How does a protein grip a surface where greasy helical side chains lie among charged ones, bordered by loops rich in acid? It must cover the nonpolar atoms while accommodating the charges beside them. The target here is an antitoxin Xre/MbcA/ParS-like toxin-binding domain-containing protein from Rhodobacterales, and the binder is a nanobody, numbered sequentially along its chain. Structures and outcomes are computed, not measured, with each effect drawn from comparing predicted interfaces.

Target sequence: MDDAERKIDEMTAELRARFENEFGDPAEMLAQPSLQPVLEALDPDYSELQKAAWLVAPCEDLDDEMPLRAVQKGEIDRVVLAAQQTRDITIG

Starting nanobody: QVQLQESGGGLVQPGGSLRLSCAASGSIRSLFAPGWYRQPPGKQREWVATIIARILINYADSVKGRFAISRDNAKNTVYLQMNDLKPEDTAVYYCNAVKNGVFSWGQGTQVTVSS

The predicted pose of the binder on its target:
């Protein structure tokens, strides 16, 4: 196994454990109806954990606000625009 | 597969600083687990630092407190700030990231720490 692959697997497991300890099950968070437009806008290659982590990390495109908090404040269109920035539309 | 290109390497005296850059061909917002690895002369490549999901950052024990990994989405670049450099930090430094389940490596940049 590539040294990068092994390290990334280890850190992914650590991220999931830390996320679950602080926020609970990622799948339960992502099931919230209010989040669905944001989840549809995110890069489709994001894993479940990647989507959940995106929601709770300060987002540069939202002036360092957490996307989840912005959604809770009713700013759904603003968060959708930020989520669209995760997509890689550059084709080689 | 994303294309990655490192820069910022060079010759520096012990105690000095360098900042390495890793430019990506696509948006780094789409990258998973960008990180830095290094290969010292005559040794196997070893892990240095990784960011996962913008919130989990880990460092190898040998660089903790001296190196800092960061990302700048506007410049589409991942950085490794290296401070208090030591001769044992001499290596070719590589960036690596995952896009769509595919691992990509840069070509490497040489860092030499010598009196």
């Amino acid at each position: 196994m590539d040294d990068a692959e092994r390290k990334i697997d280890e850190m992914t497991a650590e991220l999931r454990a830390r996320f679950e300890n602080e926020f609970g099950d990622p799948a339960e968070m992502l099931a919230q109806p209010s989040l669905q437009p944001v989840l549809e806008a995110l890069d489709p290659d994001y894993s479940e954990l990647q989507k959940a982590a995106w929601l709770v990390a300060p987002c540069e495109d939202l002036d360092d606000e957490m996307p989840l908090r912005a959604v809770q404040k009713g700013e759904i269109d603003r968060v959708v625009l930020a989520a669209q920035q995760t997509r890689d539309i550059t084709i080689g | 597969q994303v294309q990655l290109q490192e820069s910022g390497g060079g010759l520096v005296q012990p105690g000095g600083s360098l900042r390495l850059s890793c430019a990506a061909s696509g948006s780094i917002r789409s990258l998973f687990a960008p990180g830095w690895y290094r290969q010292p002369p005559g040794k196997q490549r070893e892990w240095v630092a990784t960011i996962i999901a913008r919130i989990l950052i880990n460092y190898a024990d040998s660089v903790k407190g001296r190196f800092a990994i960061s990302r700048d989405n506007a410049k589409n670049t991942v950085y490794l700030q290296m401070n208090d450099l030591k001769p044992e930090d001499t290596a070719v430094y590589y960036c690596n990231a995952v896009k769509n389940g595919v691992f990509s490596w840069g070509q490497g940049t040489q860092v030499t720490v010598s009196s």

Every swap is in the binder, and each mutant is built on and compared with the baseline, the best design so far.

What does L56P do in CDR2? It is expected to reduce affinity sharply. The leucine lies against target M11, E14, L15 and R18, whereas the mutant cannot be placed reliably. Proline has less reach, lacks a backbone NH and restricts the chain, so it may disturb both the contact and the loop.

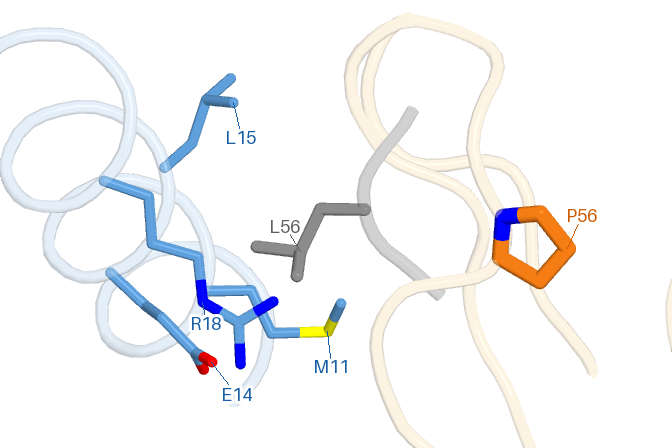
L56P laid onto the baseline's pose beside target M11, E14, L15 and R18, with the old side chain gray, the new one orange and target residues blue. The close-ups each come from a single predicted structure, whose polar contacts are dashed; the description keeps to bonds found in a majority of the models.

How does L56R fare? Affinity is expected to fall. The arginine leaves target M11, E14 and L15 and meets only R18, a like charge, while binder N58 loses its hydrogen bond to target E14. Repulsion and lost nonpolar cover are both plausible causes.

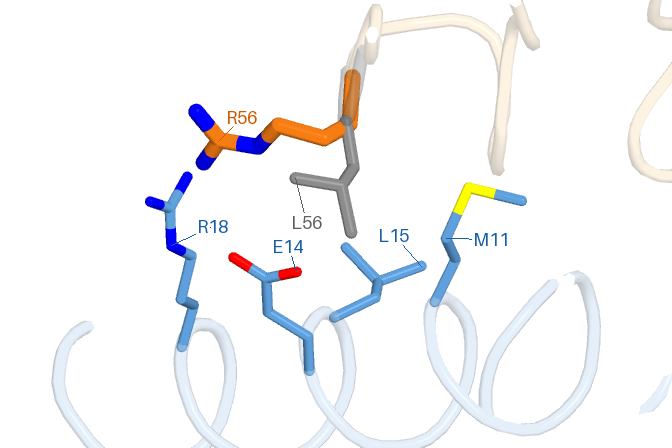
L56R with target M11, E14, L15 and R18.

And L56Y? Affinity is expected to stay about the same, so leucine remains. Tyrosine keeps the leucine's partners and hydrogen-bonds to target E14, but binder N58 lets go of target E14 and M11. The gains and losses seem to cancel, suggesting that position 56 accepts an uncharged side chain able to cover this patch.

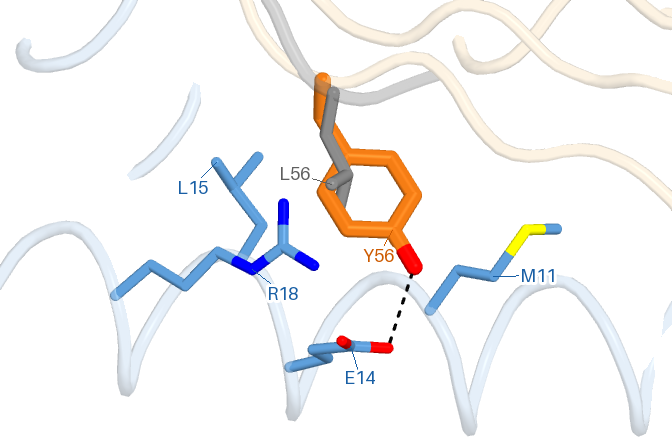
L56Y with target M11, E14, L15 and R18.

What follows from pairing L31M in CDR1 with N58D in CDR2? The pair is expected to reduce affinity. Either residue at 31 only grazes target Q50. D58 stays against target M11 and trades the hydrogen bond to E14 for a salt bridge with K7. A new salt bridge thus guarantees no gain, though neither swap can be blamed alone.

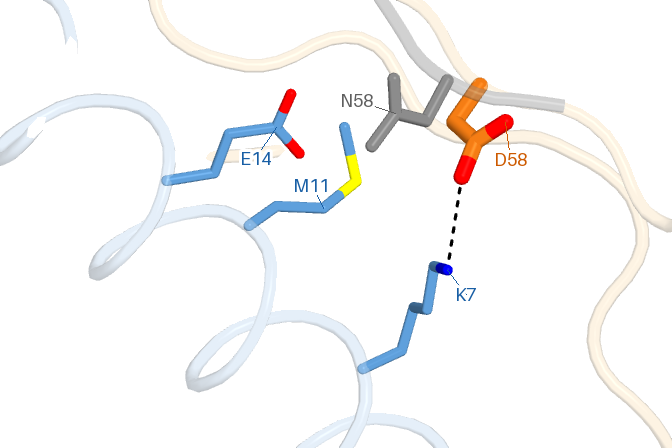
N58D with target K7, M11 and E14.

What is the effect of I55T in CDR2? Lower affinity is expected. The isoleucine rests on target L15 and A57, and with threonine the model settles on no dependable arrangement. Threonine is also branched but is smaller and polar, probably a poorer match for these hydrocarbon partners.

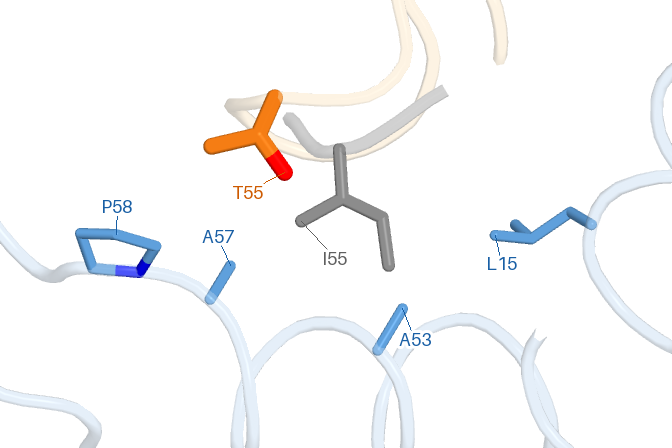
I55T with target L15, A53, A57 and P58.

How does A53N, also in CDR2, compare? It is expected to enhance affinity and becomes the baseline. The alanine brushes target L15 and A53, and the asparagine just as lightly meets target A53, W54 and A57. Binder R54 exchanges hydrogen bonds to the backbone of target A57 and P58 for a salt bridge with D64, and binder R45 loses its bridge to target D2. The benefit may be indirect, through how the loop presents R54.

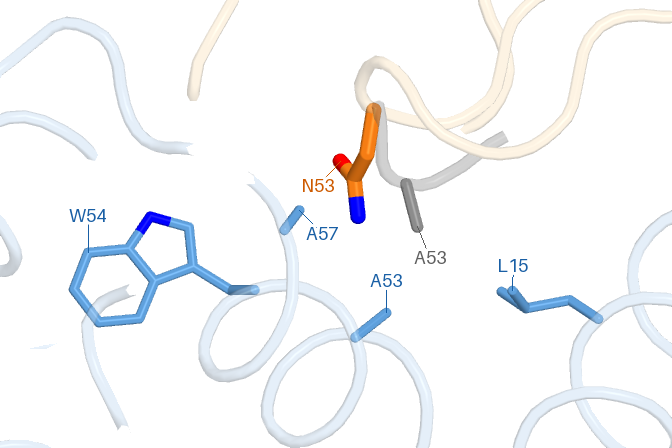
A53N with target L15, A53, W54 and A57.

What happens with F32L in CDR1? A large drop in affinity is expected. The phenylalanine sits against target I8 and Q50, and the leucine mutant has no trustworthy placement. Both are hydrophobic, so the ring's size and flat shape probably matter.

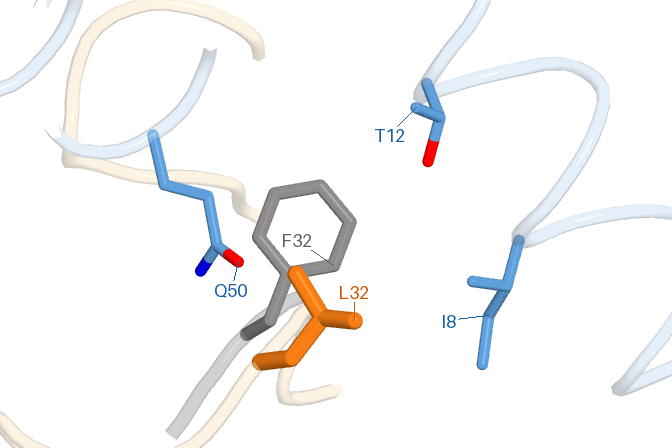
F32L with target I8, T12 and Q50.

Where does N100G in CDR3 lead? This mutant is expected to enhance affinity and is carried forward. The asparagine leans on target D45, which glycine hardly reaches. Elsewhere, binder S30 gains a hydrogen bond to target D88, R45 regains its bridge to target D2, and R54 again bonds to the backbone of target P58. Removing a side chain may let the surrounding loops settle better.

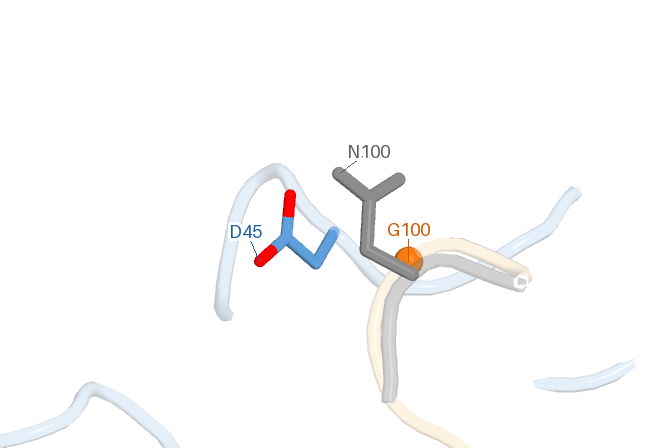
N100G with target D45.

What comes of R29G in CDR1 together with I52L in CDR2? Affinity is expected to fall steeply. G29 keeps the backbone hydrogen bond to target Y46 but loses the arginine's salt bridge with D61 and its contact with Q85 and T86. Binder S27 and S30 also release target D88. L52 retains target M11 and L15 and adds T12. The contacts point toward the missing arginine, but this mutant cannot separate the swaps.

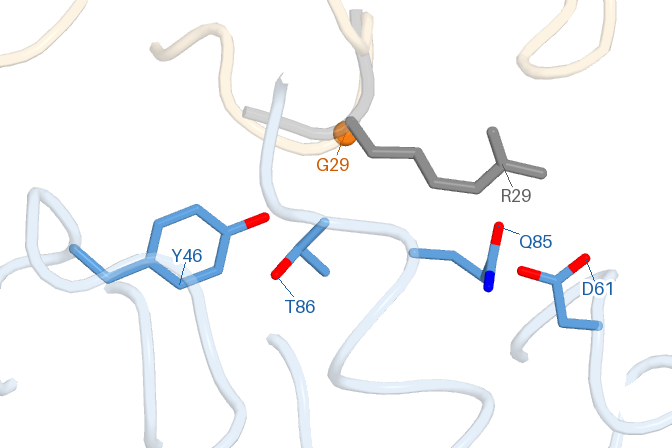
R29G with target Y46, D61, Q85 and T86.

What about R54G in CDR2 with G100N in CDR3? Together they are expected to reduce affinity greatly. R54 bridges to target D64 and bonds to the backbone of P58, whereas glycine makes no lasting contact. N100 returns to target D45, while binder S30 and K99 lose their links to target D88. Since G100N undoes an earlier gain, the loss cannot be assigned to R54G alone.

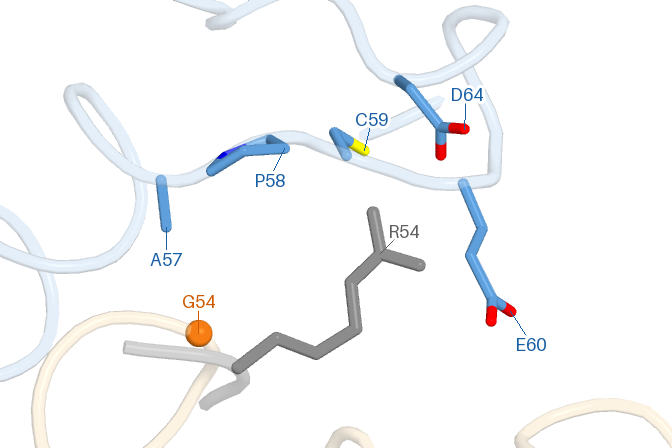
R54G with target A57, P58, C59, E60 and D64.

How does the binder respond to S30D in CDR1? Much weaker binding is expected. The serine hydrogen-bonds to target D88, and the mutant's position on the target is uncertain. Aspartate would replace a hydrogen-bond donor with a negative charge beside another, a likely source of repulsion.

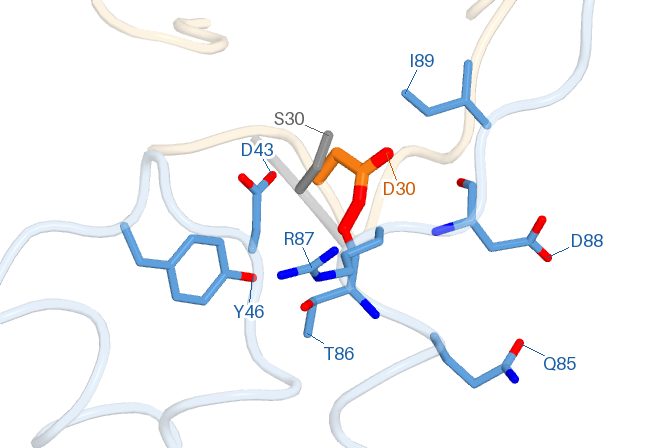
S30D with target D43, Y46, Q85, T86, R87, D88 and I89.

What results from F32I in CDR1 plus N96T in CDR3? The expected loss of affinity is large, and no reliable complex emerges. In the baseline, F32 covers target I8, L15 and Q50, while N96 only skims target A4 and I8. Losing the ring would fit the F32L result, although N96T may contribute.

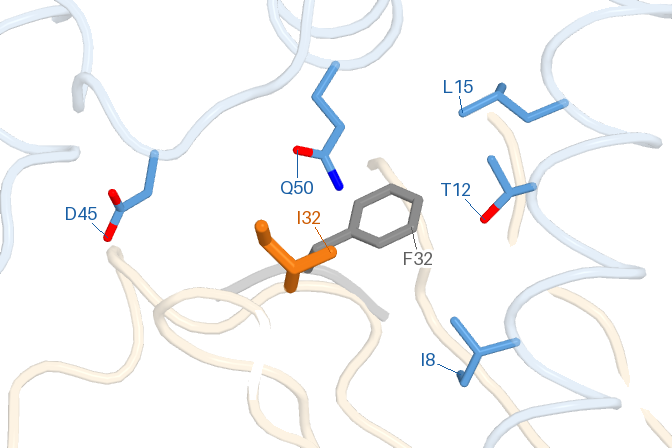
F32I with target I8, T12, L15, D45 and Q50.

What does G100Q bring to CDR3? It is expected to reduce affinity markedly. Unlike glycine, glutamine presses against target D45 and hydrogen-bonds to it. However, binder S30 loses target D88, R54 loses its bond to the backbone of target P58, and K99 loses its bridge to target D43. As with asparagine, a side chain here seems to win a local contact at the expense of others.

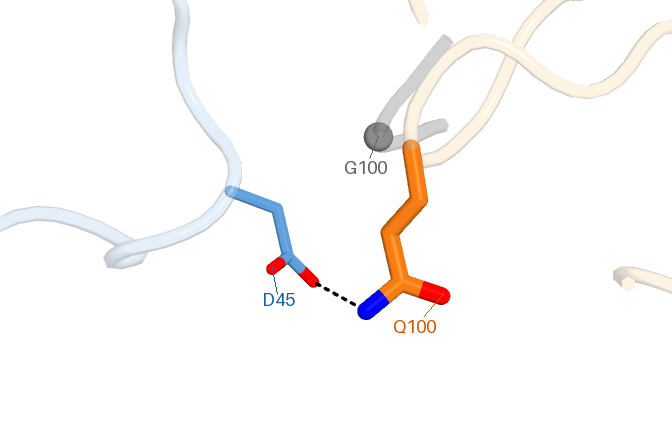
G100Q with target D45.

How do N58E in CDR2 and F103Y in CDR3 do together? They are expected to enhance affinity, and both join the baseline. E58 stays on target M11 and bridges to K7, though it now sits near the like charge of E14, its former hydrogen-bond partner. Y103 keeps target E5 and I8 but leaves A4, which binder N96 takes up. D58 also bridged to target K7 in a mutant that fared worse, so the bridge alone does not explain this gain, and neither swap is isolated.

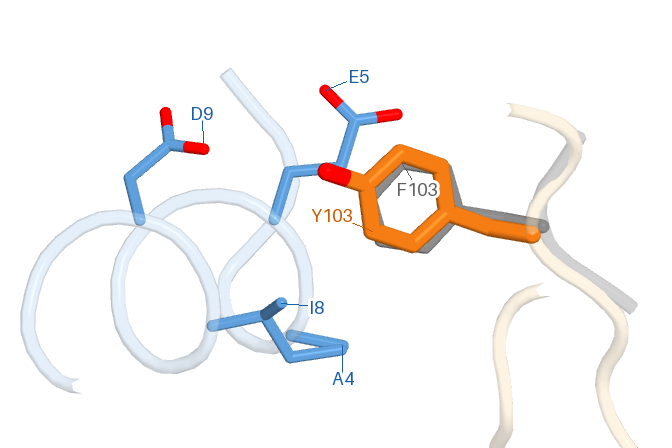
F103Y with target A4, E5, I8 and D9.

What if F32L in CDR1 is combined with N53A in CDR2? Affinity is expected to decline severely. L32 retains target Q50 but loses I8 and L15, supporting the idea that the ring is needed to span them. With alanine at 53, still only in light contact, binder R54 leaves target D64 for the backbone of A57 and P58. Each change is unfavorable in an earlier comparison, so both probably contribute.

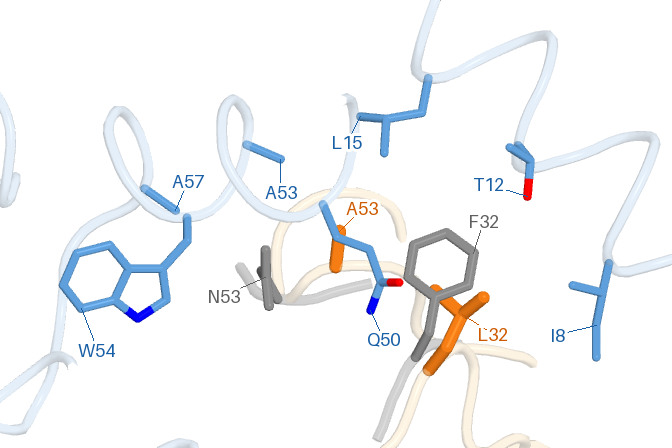
F32L and N53A with target I8, T12, L15, Q50, A53, W54 and A57.

What does I52L in CDR2 do by itself? A reduction in affinity is expected. Leucine keeps target M11 and adds L15, but binder F32 loses target L15, and binder I55 loses target A53 and A57. Moving the side chain's branch point apparently unsettles its neighbors, so this swap may also share in the loss seen with R29G.

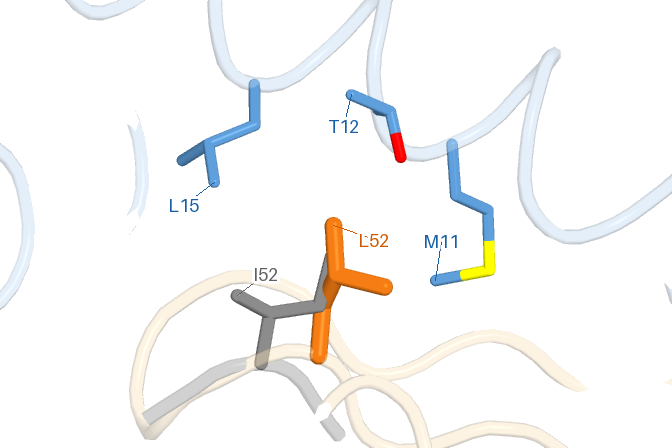
I52L with target M11, T12 and L15.

The best design carries A53N, N58E, N100G and F103Y. Its interface is predicted with confidence, and it is expected to bind far better than the starting nanobody.

Final nanobody: QVQLQESGGGLVQPGGSLRLSCAASGSIRSLFAPGWYRQPPGKQREWVATIINRILIEYADSVKGRFAISRDNAKNTVYLQMNDLKPEDTAVYYCNAVKGGVYSWGQGTQVTVSS

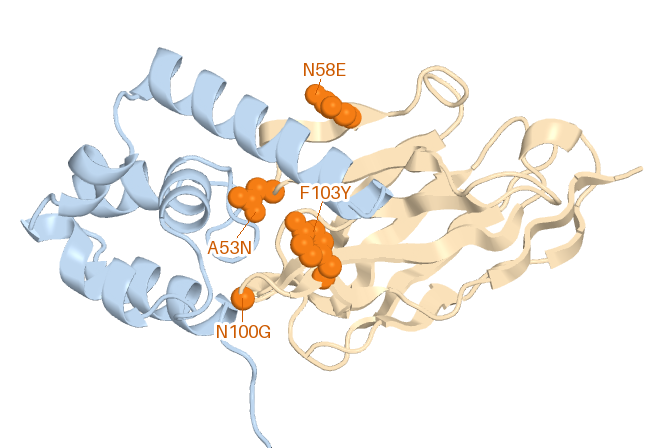
The whole final complex, with the target pale blue, the binder pale orange and side chains that differ from the start as orange spheres.

For this target, the predictions favor well-fitted nonpolar cover over its I8, M11, L15 and A57. On the binder, that means an aromatic ring at 32, isoleucine at 52 and 55, and leucine or tyrosine at 56. Around this core they favor positive charges and hydrogen-bond donors facing the target's acids: R29 at D61, R54 at D64 and S30 at D88, although the two arginines are only changed alongside other swaps. Binder R45 bridges to target D2 and D3, and K99 to target D43, D45 and D88, but neither is tested.

The predictions also favor asparagine at binder position 53 and glycine at 100, apparently for what they let other residues do, and E58 with Y103 as a pair. They argue against an acid at 30, an aliphatic replacement at 32, threonine at 55, proline or arginine at 56, and an amide side chain at 100. An added contact deserves caution whenever it costs the binder its hold elsewhere.